Designing an antibody Fv against a HIRAN domain-containing protein

The target was a HIRAN domain-containing protein from Sphingomonadaceae.

Target sequence: MPAQITLPIVGTPFPNKNPKLPTRQFALELCEPGDPVTLRPDPSNTHDEHAIEVLNSRDMMMGYIPANRAVYVGMRLRRGAVSAIFQGRSARGGFIRIAFDGEEPVLPPDPADQTVADEFEPDPEYPDDWGA

Starting Fv, with each chain numbered sequentially: VH: EVQLQQSGVELVRAGSSVKMSCKASGYTFTDYFINWVKQRPGQGLEWIGYNIPDLDGAAYNEKFKGKTTLTVDKSSSTAYMQLRSLTSEDSAVYFCARNPLDDPYFYFDYWGQGTTLTVSS VL: DIQMTQIPSSLSASLGDRVSISCRASQDIRRFLNWYQQKPDGTIKLLIYFASNLHSGVPSRFSGSGSGTDYSLTISNLEQEDIATYFCQQYGKLPLTFGGGTKLEIK

Here is the predicted structure of the unmutated complex.
Amino acid sequence: MPAQITLPIVGTPFPNKNPKLPTRQFALELCEPGDPVTLRPDPSNTHDEHAIEVLNSRDMMMGYIPANRAVYVGMRLRRGAVSAIFQGRSARGGFIRIAFDGEEPVLPPDPADQTVADEFEPDPEYPDDWGA
Amino acid sequence: EVQLQQSGVELVRAGSSVKMSCKASGYTFTDYFINWVKQRPGQGLEWIGYNIPDLDGAAYNEKFKGKTTLTVDKSSSTAYMQLRSLTSEDSAVYFCARNPLDDPYFYFDYWGQGTTLTVSS
Amino acid sequence: DIQMTQIPSSLSASLGDRVSISCRASQDIRRFLNWYQQKPDGTIKLLIYFASNLHSGVPSRFSGSGSGTDYSLTISNLEQEDIATYFCQQYGKLPLTFGGGTKLEIK
């Protein structure tokens, strides 16, 4: 089983509900590879009860865990220690590296992950951030 | 070689329940989700949800939450789908299909052969 | 839910022909789209993932293209084994949804 996974951050182009908060793109632009990332469940989200927010090291919202992985990541968060780091930027967002069971996340060395990041597009239908 | 071997044809009465299986081989069972897909003639394909073998969990399409239960037996590398309160609308071919847990893409690279369910009144 | 519209619902073509199958999403799915082949015996195989990436072992006569809401699968130099029903599938938003299918006959 994989000890660590790489996931895209989705929803970065969409505005935060509170327009006074930093934009998600700005929050992402502050990140460097290896920076700590916080995963925060948002069970009150009216569009997806499994939604998990992705925050930079300054607790600024960058987006969400992809909906197709949110149940899995949510279960891992409830069952043990989960740690994440910023992996890298792409033309349309960013990627994070997630480690489970108290392990330290380690940036992958494989250039193929970066190629996927450059072509990956955020989910345009991710829930209205107004419910986050 | 990767294989998903599904259980055989089911002919059942309306109102009853059925449990079908999807046995995986040729790969590490806990490295993949097992998705379930319904195929009715003229209605195309509908995604039901997926088993999370690693965690003995499941995720569901909202449309199917009251109809289905997805479980696994890790010791036999087998995923199960139970359908309850069967009606004629449940008559279909049901496929299992895997997708990798650690992949930014979400695609079904291997499919079972399908289980045909016929619900009689 | 994102609706996936496939056109045509069926088509008939000759061996060696080039055909294209259209798949349109009701919303922008940003290339989060796969293509599958279902043979007459019911078996299903992945052909294309992420709109244009050819899955391992799939003949190069298959290709995918598109972005936004509009996608296509192209089969060049049709062979007898290409008799099948073809489905697109989006994963840009849950629930995952499929096109209605395109039945290809060779005659």

All structures and binding outcomes described here were computed, not measured.

Round 1. With heavy F106W, in CDR-H3, the Fv was predicted to bind more weakly than the starting design. Tryptophan lay against target N68 as phenylalanine had, but the pose shifted. Heavy Y50 lost its hydrogen bond to the target N68 backbone, and heavy P104 and Y105 left target V116. New contacts, including heavy I52 with target M75, did not compensate, suggesting that the larger ring disturbed its surroundings. The starting Fv remained the working design.

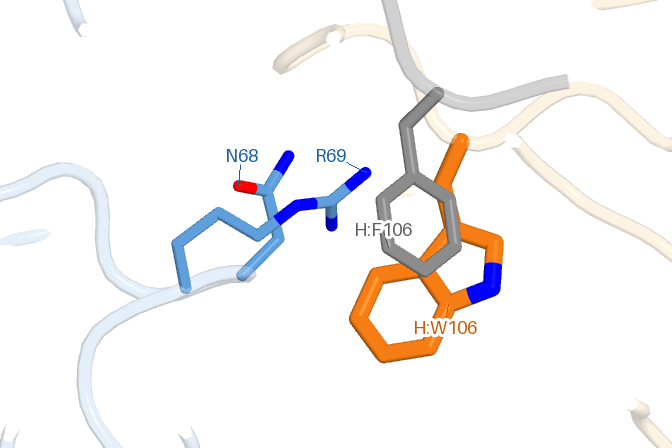
Heavy F106W near target N68 and R69, with the old side chain gray, the new one orange and target residues blue. These views use one predicted model apiece and draw its polar contacts as dashes; the text counts only contacts that most of the models share.

Round 2. Light D28I, in CDR-L1, left predicted binding about the same and was not kept. Aspartate had rested on target P124, whereas isoleucine reached A132, the target's last residue. Light R30 and K93 also picked up contacts in this C-terminal tail, but rearranging the packing there brought no evident benefit.

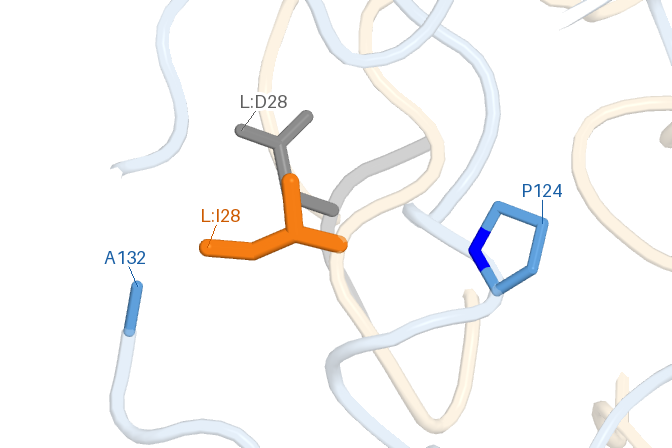
Light D28I with target P124 and A132.

Round 3. The heavy F33Y variant, altered in CDR-H1, was predicted to bind far more weakly and was dropped. Phenylalanine had packed against target R69 and Y72, and with tyrosine no reliable pose emerged. The only addition was a hydroxyl, which may have lacked room or a hydrogen-bond partner against this helical surface.

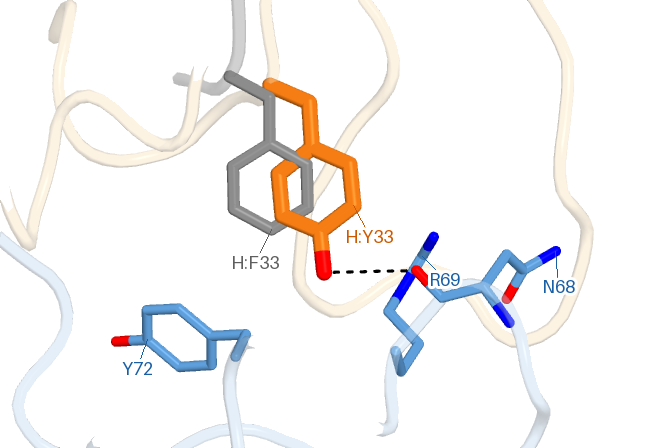
Heavy F33Y with target N68, R69 and Y72.

Round 4. Heavy Y50P and light F50L together gave an Fv predicted to bind far more weakly, and both were discarded. Heavy Y50 in CDR-H2 had hydrogen-bonded to the target N68 backbone, while light F50 in CDR-L2 had lain against target E119 and F120. The variant could not be placed with confidence. Proline cannot make that hydrogen bond and leucine lacks the flat aromatic face, so either mutation could have been responsible.

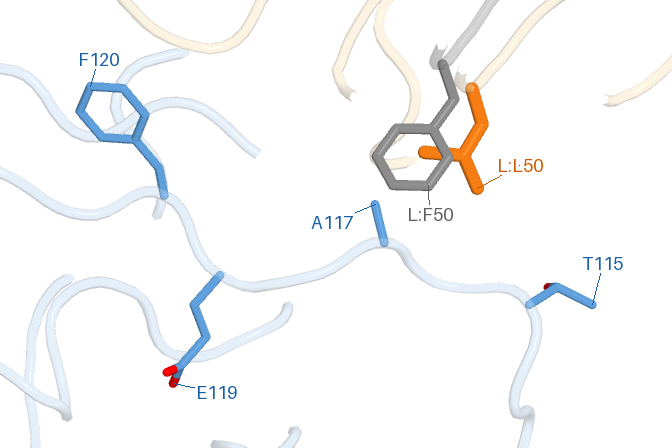
Light F50L with target T115, A117, E119 and F120.

Round 5. Light G92D, in CDR-L3, was predicted to bind more tightly and became the working design. Glycine had only grazed target D123, and aspartate only brushed target A67. The gains lay nearby: light F32 packed against target V10, and the backbone of light Y91 hydrogen-bonded to target N68. The benefit was probably indirect, perhaps because replacing a flexible glycine settled the loop.

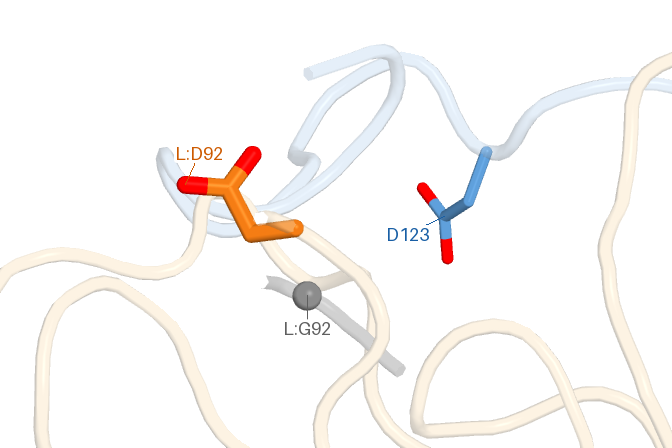
Light G92D with target D123.

Round 6. The Fv carrying light Y91E was predicted to bind far more weakly than the working design, so tyrosine stayed. This CDR-L3 residue had bonded to target N68 through its backbone, which glutamate could in principle also do, yet no credible pose was found. That contact alone did not explain the loss. The ring may have supported the neighboring loops in a way that a charged side chain could not.

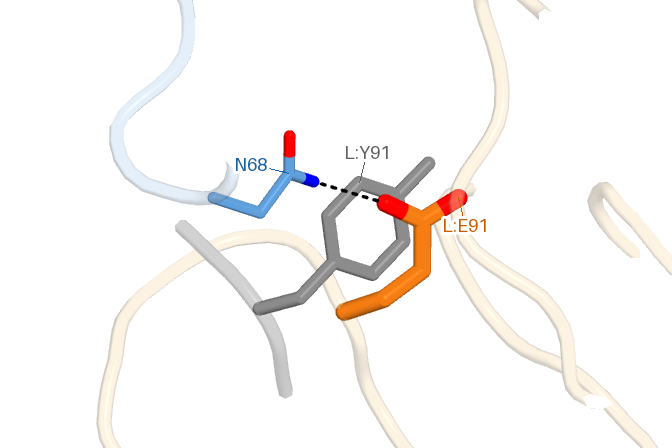
Light Y91E with target N68.

Round 7. Combining heavy Y105D with light R30S produced an Fv predicted to bind far more tightly, and both mutations entered the working design. In a shifted pose, heavy D105 in CDR-H3 kept the backbone hydrogen bond to target R69 and added a salt bridge to target R92. Light F50 also came to rest on that arginine. In CDR-L1, light R30 had hydrogen-bonded to the target A132 backbone, whereas serine just skimmed target F14. The new charge pair was a plausible source of the gain, though neither mutation was tested alone.

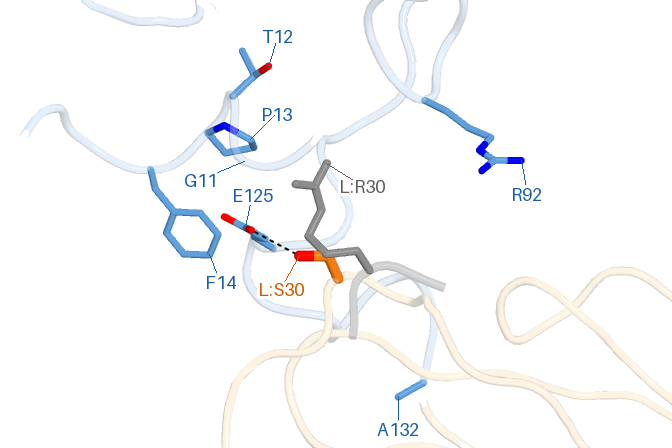
Light R30S with target G11, T12, P13, F14, R92, E125 and A132.

Round 8. Heavy L101M with heavy D105H, both in CDR-H3, was predicted to bind more weakly and was set aside. Methionine preserved leucine's contacts with target R69 and Y72 and also reached target P2. Histidine kept the backbone bond to target R69 but traded the target R92 salt bridge for packing on target V116. The pose moved, adding contacts with target M1 while pulling heavy P104, light F32 and light F50 off target P8, V10 and R92, respectively. This fitted a preference for an acid at heavy 105, although methionine may have shared the blame.

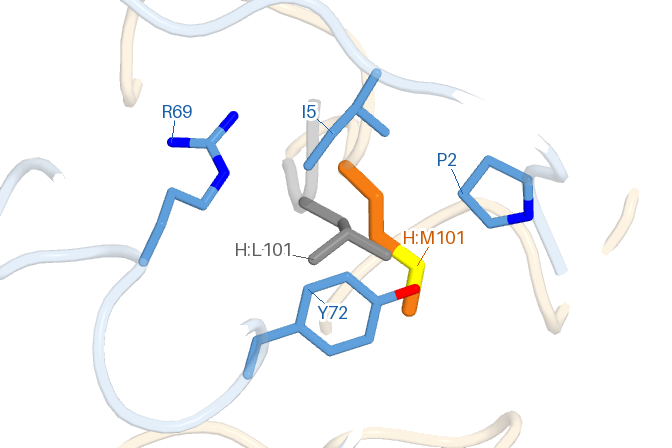
Heavy L101M with target P2, I5, R69 and Y72.

Round 9. Predicted binding was essentially unchanged by heavy D54N, in CDR-H2, and the working design kept aspartate. Asparagine retained the hydrogen bond to target Y72 but gave up the packing on that ring and the salt bridge to target R76. It touched target M1 instead, and heavy I52 gained contact with target M75. The charge therefore seemed dispensable, or at least easily compensated.

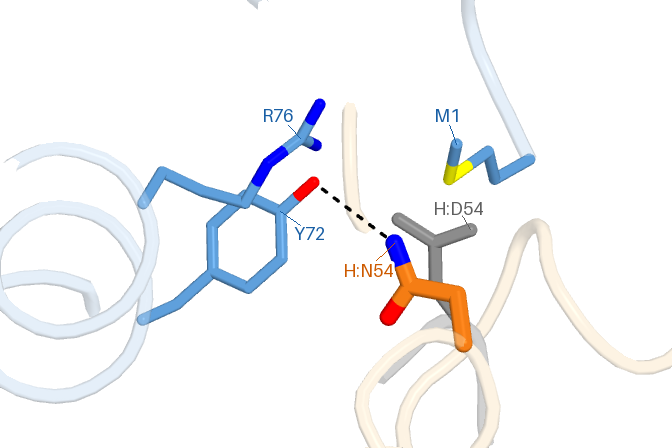
Heavy D54N with target M1, Y72 and R76.

Round 10. When heavy L55W was paired with heavy F106Q, the Fv was predicted to bind far more weakly, and neither was retained. Heavy L55 in CDR-H2 had nestled against target Y72, M75 and R76, with its backbone bonded to target R79. Heavy F106 had covered target N68 and R69. The variant had no dependable pose. Tryptophan may have been too bulky, or glutamine a poor substitute for an aromatic surface, but the two effects could not be separated.

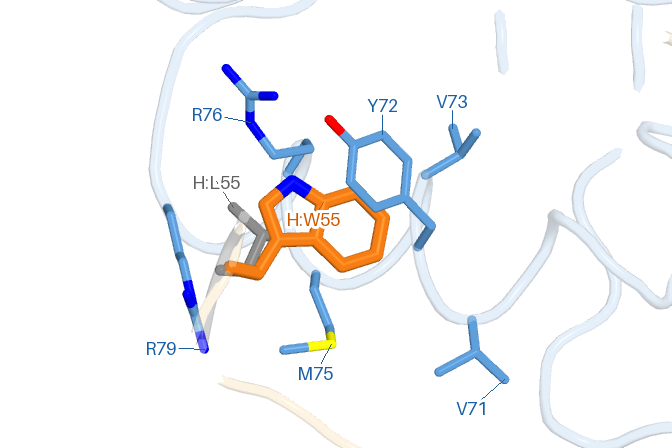
Heavy L55W, with the variant laid onto the earlier design's pose, beside target V71, Y72, V73, M75, R76 and R79.

Round 11. Heavy L55I alone yielded an Fv predicted to bind far more weakly, and leucine was kept. Isoleucine held none of leucine's contacts along the target helix and found no stable replacements. The pose changed, separating heavy P104 from target P8 and heavy F106 from target R69. The two residues are isomers, so shape probably mattered more than hydrophobicity: isoleucine branches closer to the backbone and may not have suited this loop or its niche.

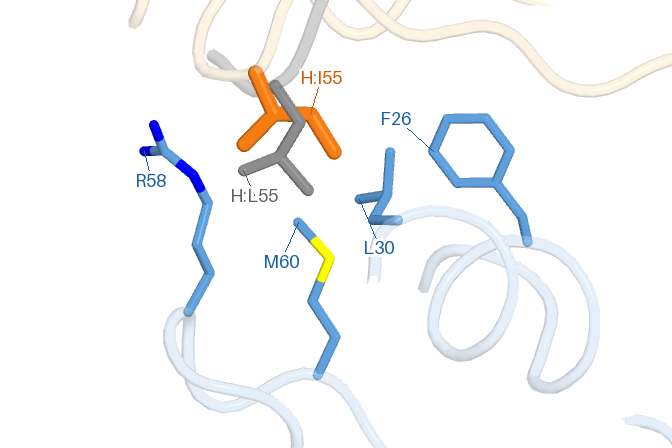
Heavy L55I, with the old binder laid onto the new pose, beside target F26, L30, R58 and M60.

Round 12. The double mutant heavy L101F and heavy F106Y was predicted to bind far more weakly and was not carried forward. Heavy F101 kept the contacts with target R69 and Y72 and added target I5, while heavy Y106 still packed on target N68 and R69. However, the pose shifted and heavy D102 lost its hydrogen bond to the target T6 backbone. Extra bulk in CDR-H3 may have displaced the loop, though the contacts only partly explained so large a drop and singled out neither mutation.

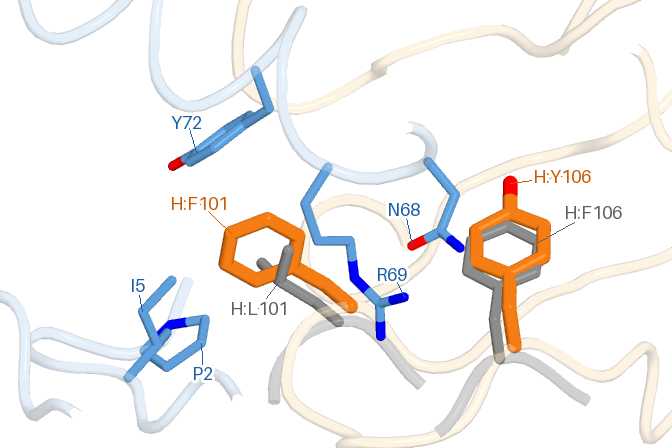
Heavy L101F and heavy F106Y with target P2, I5, N68, R69 and Y72.

Round 13. Light R31H, in CDR-L1, made no appreciable difference to predicted binding, and the working design stood. Arginine had made no consistent contact with the target, and histidine only glanced against target Y126. Although the pose shifted, this position appeared peripheral.

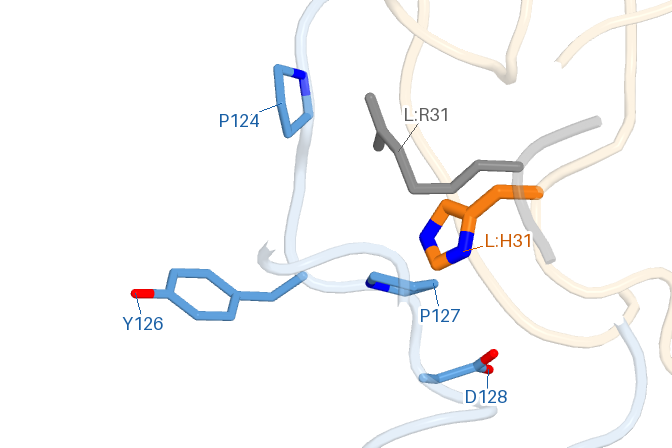
Light R31H with target P124, Y126, P127 and D128.

Round 14. With heavy D54L, the Fv was predicted to bind far more weakly, and the mutation was rejected. Aspartate had hydrogen-bonded to target Y72 and paired with target R76. Leucine could do neither, and no trustworthy pose resulted. Since neutral asparagine had been tolerated, the position probably needed a small hydrogen-bonding side chain more than a charge.

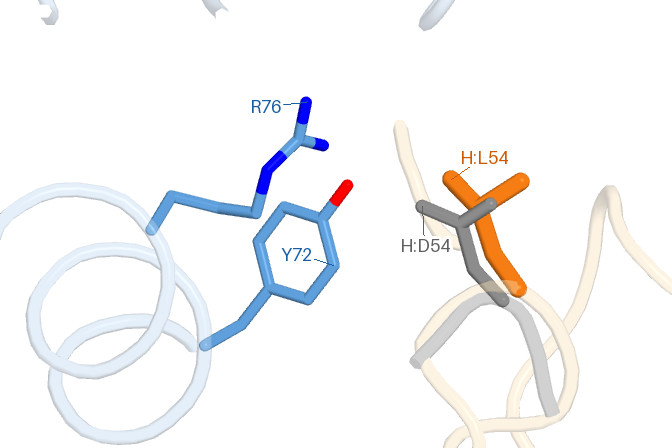
Heavy D54L, with the variant laid onto the earlier design's pose, beside target Y72 and R76.

The best design overall came from round 7 and carried light G92D, light R30S and heavy Y105D. It had a confidently modelled interface and was predicted to bind far more tightly than the starting Fv.

Final sequence: VH: EVQLQQSGVELVRAGSSVKMSCKASGYTFTDYFINWVKQRPGQGLEWIGYNIPDLDGAAYNEKFKGKTTLTVDKSSSTAYMQLRSLTSEDSAVYFCARNPLDDPDFYFDYWGQGTTLTVSS VL: DIQMTQIPSSLSASLGDRVSISCRASQDISRFLNWYQQKPDGTIKLLIYFASNLHSGVPSRFSGSGSGTDYSLTISNLEQEDIATYFCQQYDKLPLTFGGGTKLEIK

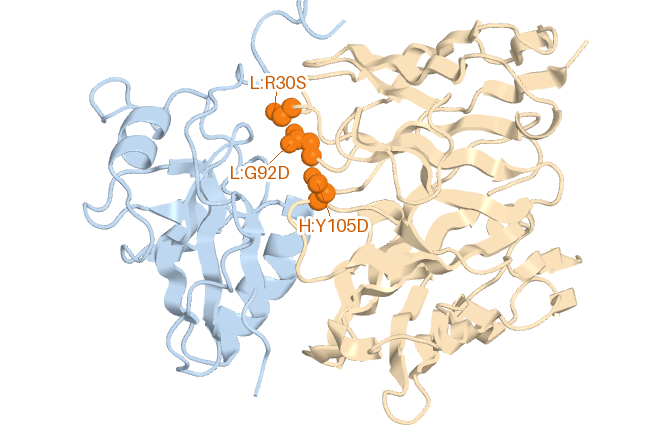
The whole final complex, with the target pale blue, the binder pale orange and side chains that differ from the start as orange spheres.

The predictions favored a close fit to the target's helical surface from A67 to R79. Around target Y72, that meant phenylalanine at heavy 33, leucine at heavy 55, and aspartate or asparagine at heavy 54. Target R69 was held by backbone hydrogen bonds from heavy P100, L101, D103 and D105, while heavy D102 and P104 reached the target's strands. Target N68 was met by heavy Y50 and F106 and light Y91 and L94. The predictions also favored aspartate at light 92 and an acid at heavy 105 facing target R92, the latter supported only by paired mutations.

The changes to avoid were tyrosine at heavy 33, leucine at heavy 54, isoleucine at heavy 55 and glutamate at light 91. Every variant that enlarged heavy F106 or replaced heavy L101 was also predicted to bind more weakly, although only heavy F106W was tested alone. Adjusting contacts with the target's C-terminal tail through light 28 or 31 brought no predicted gain, and the final design made no firm contact with that tail.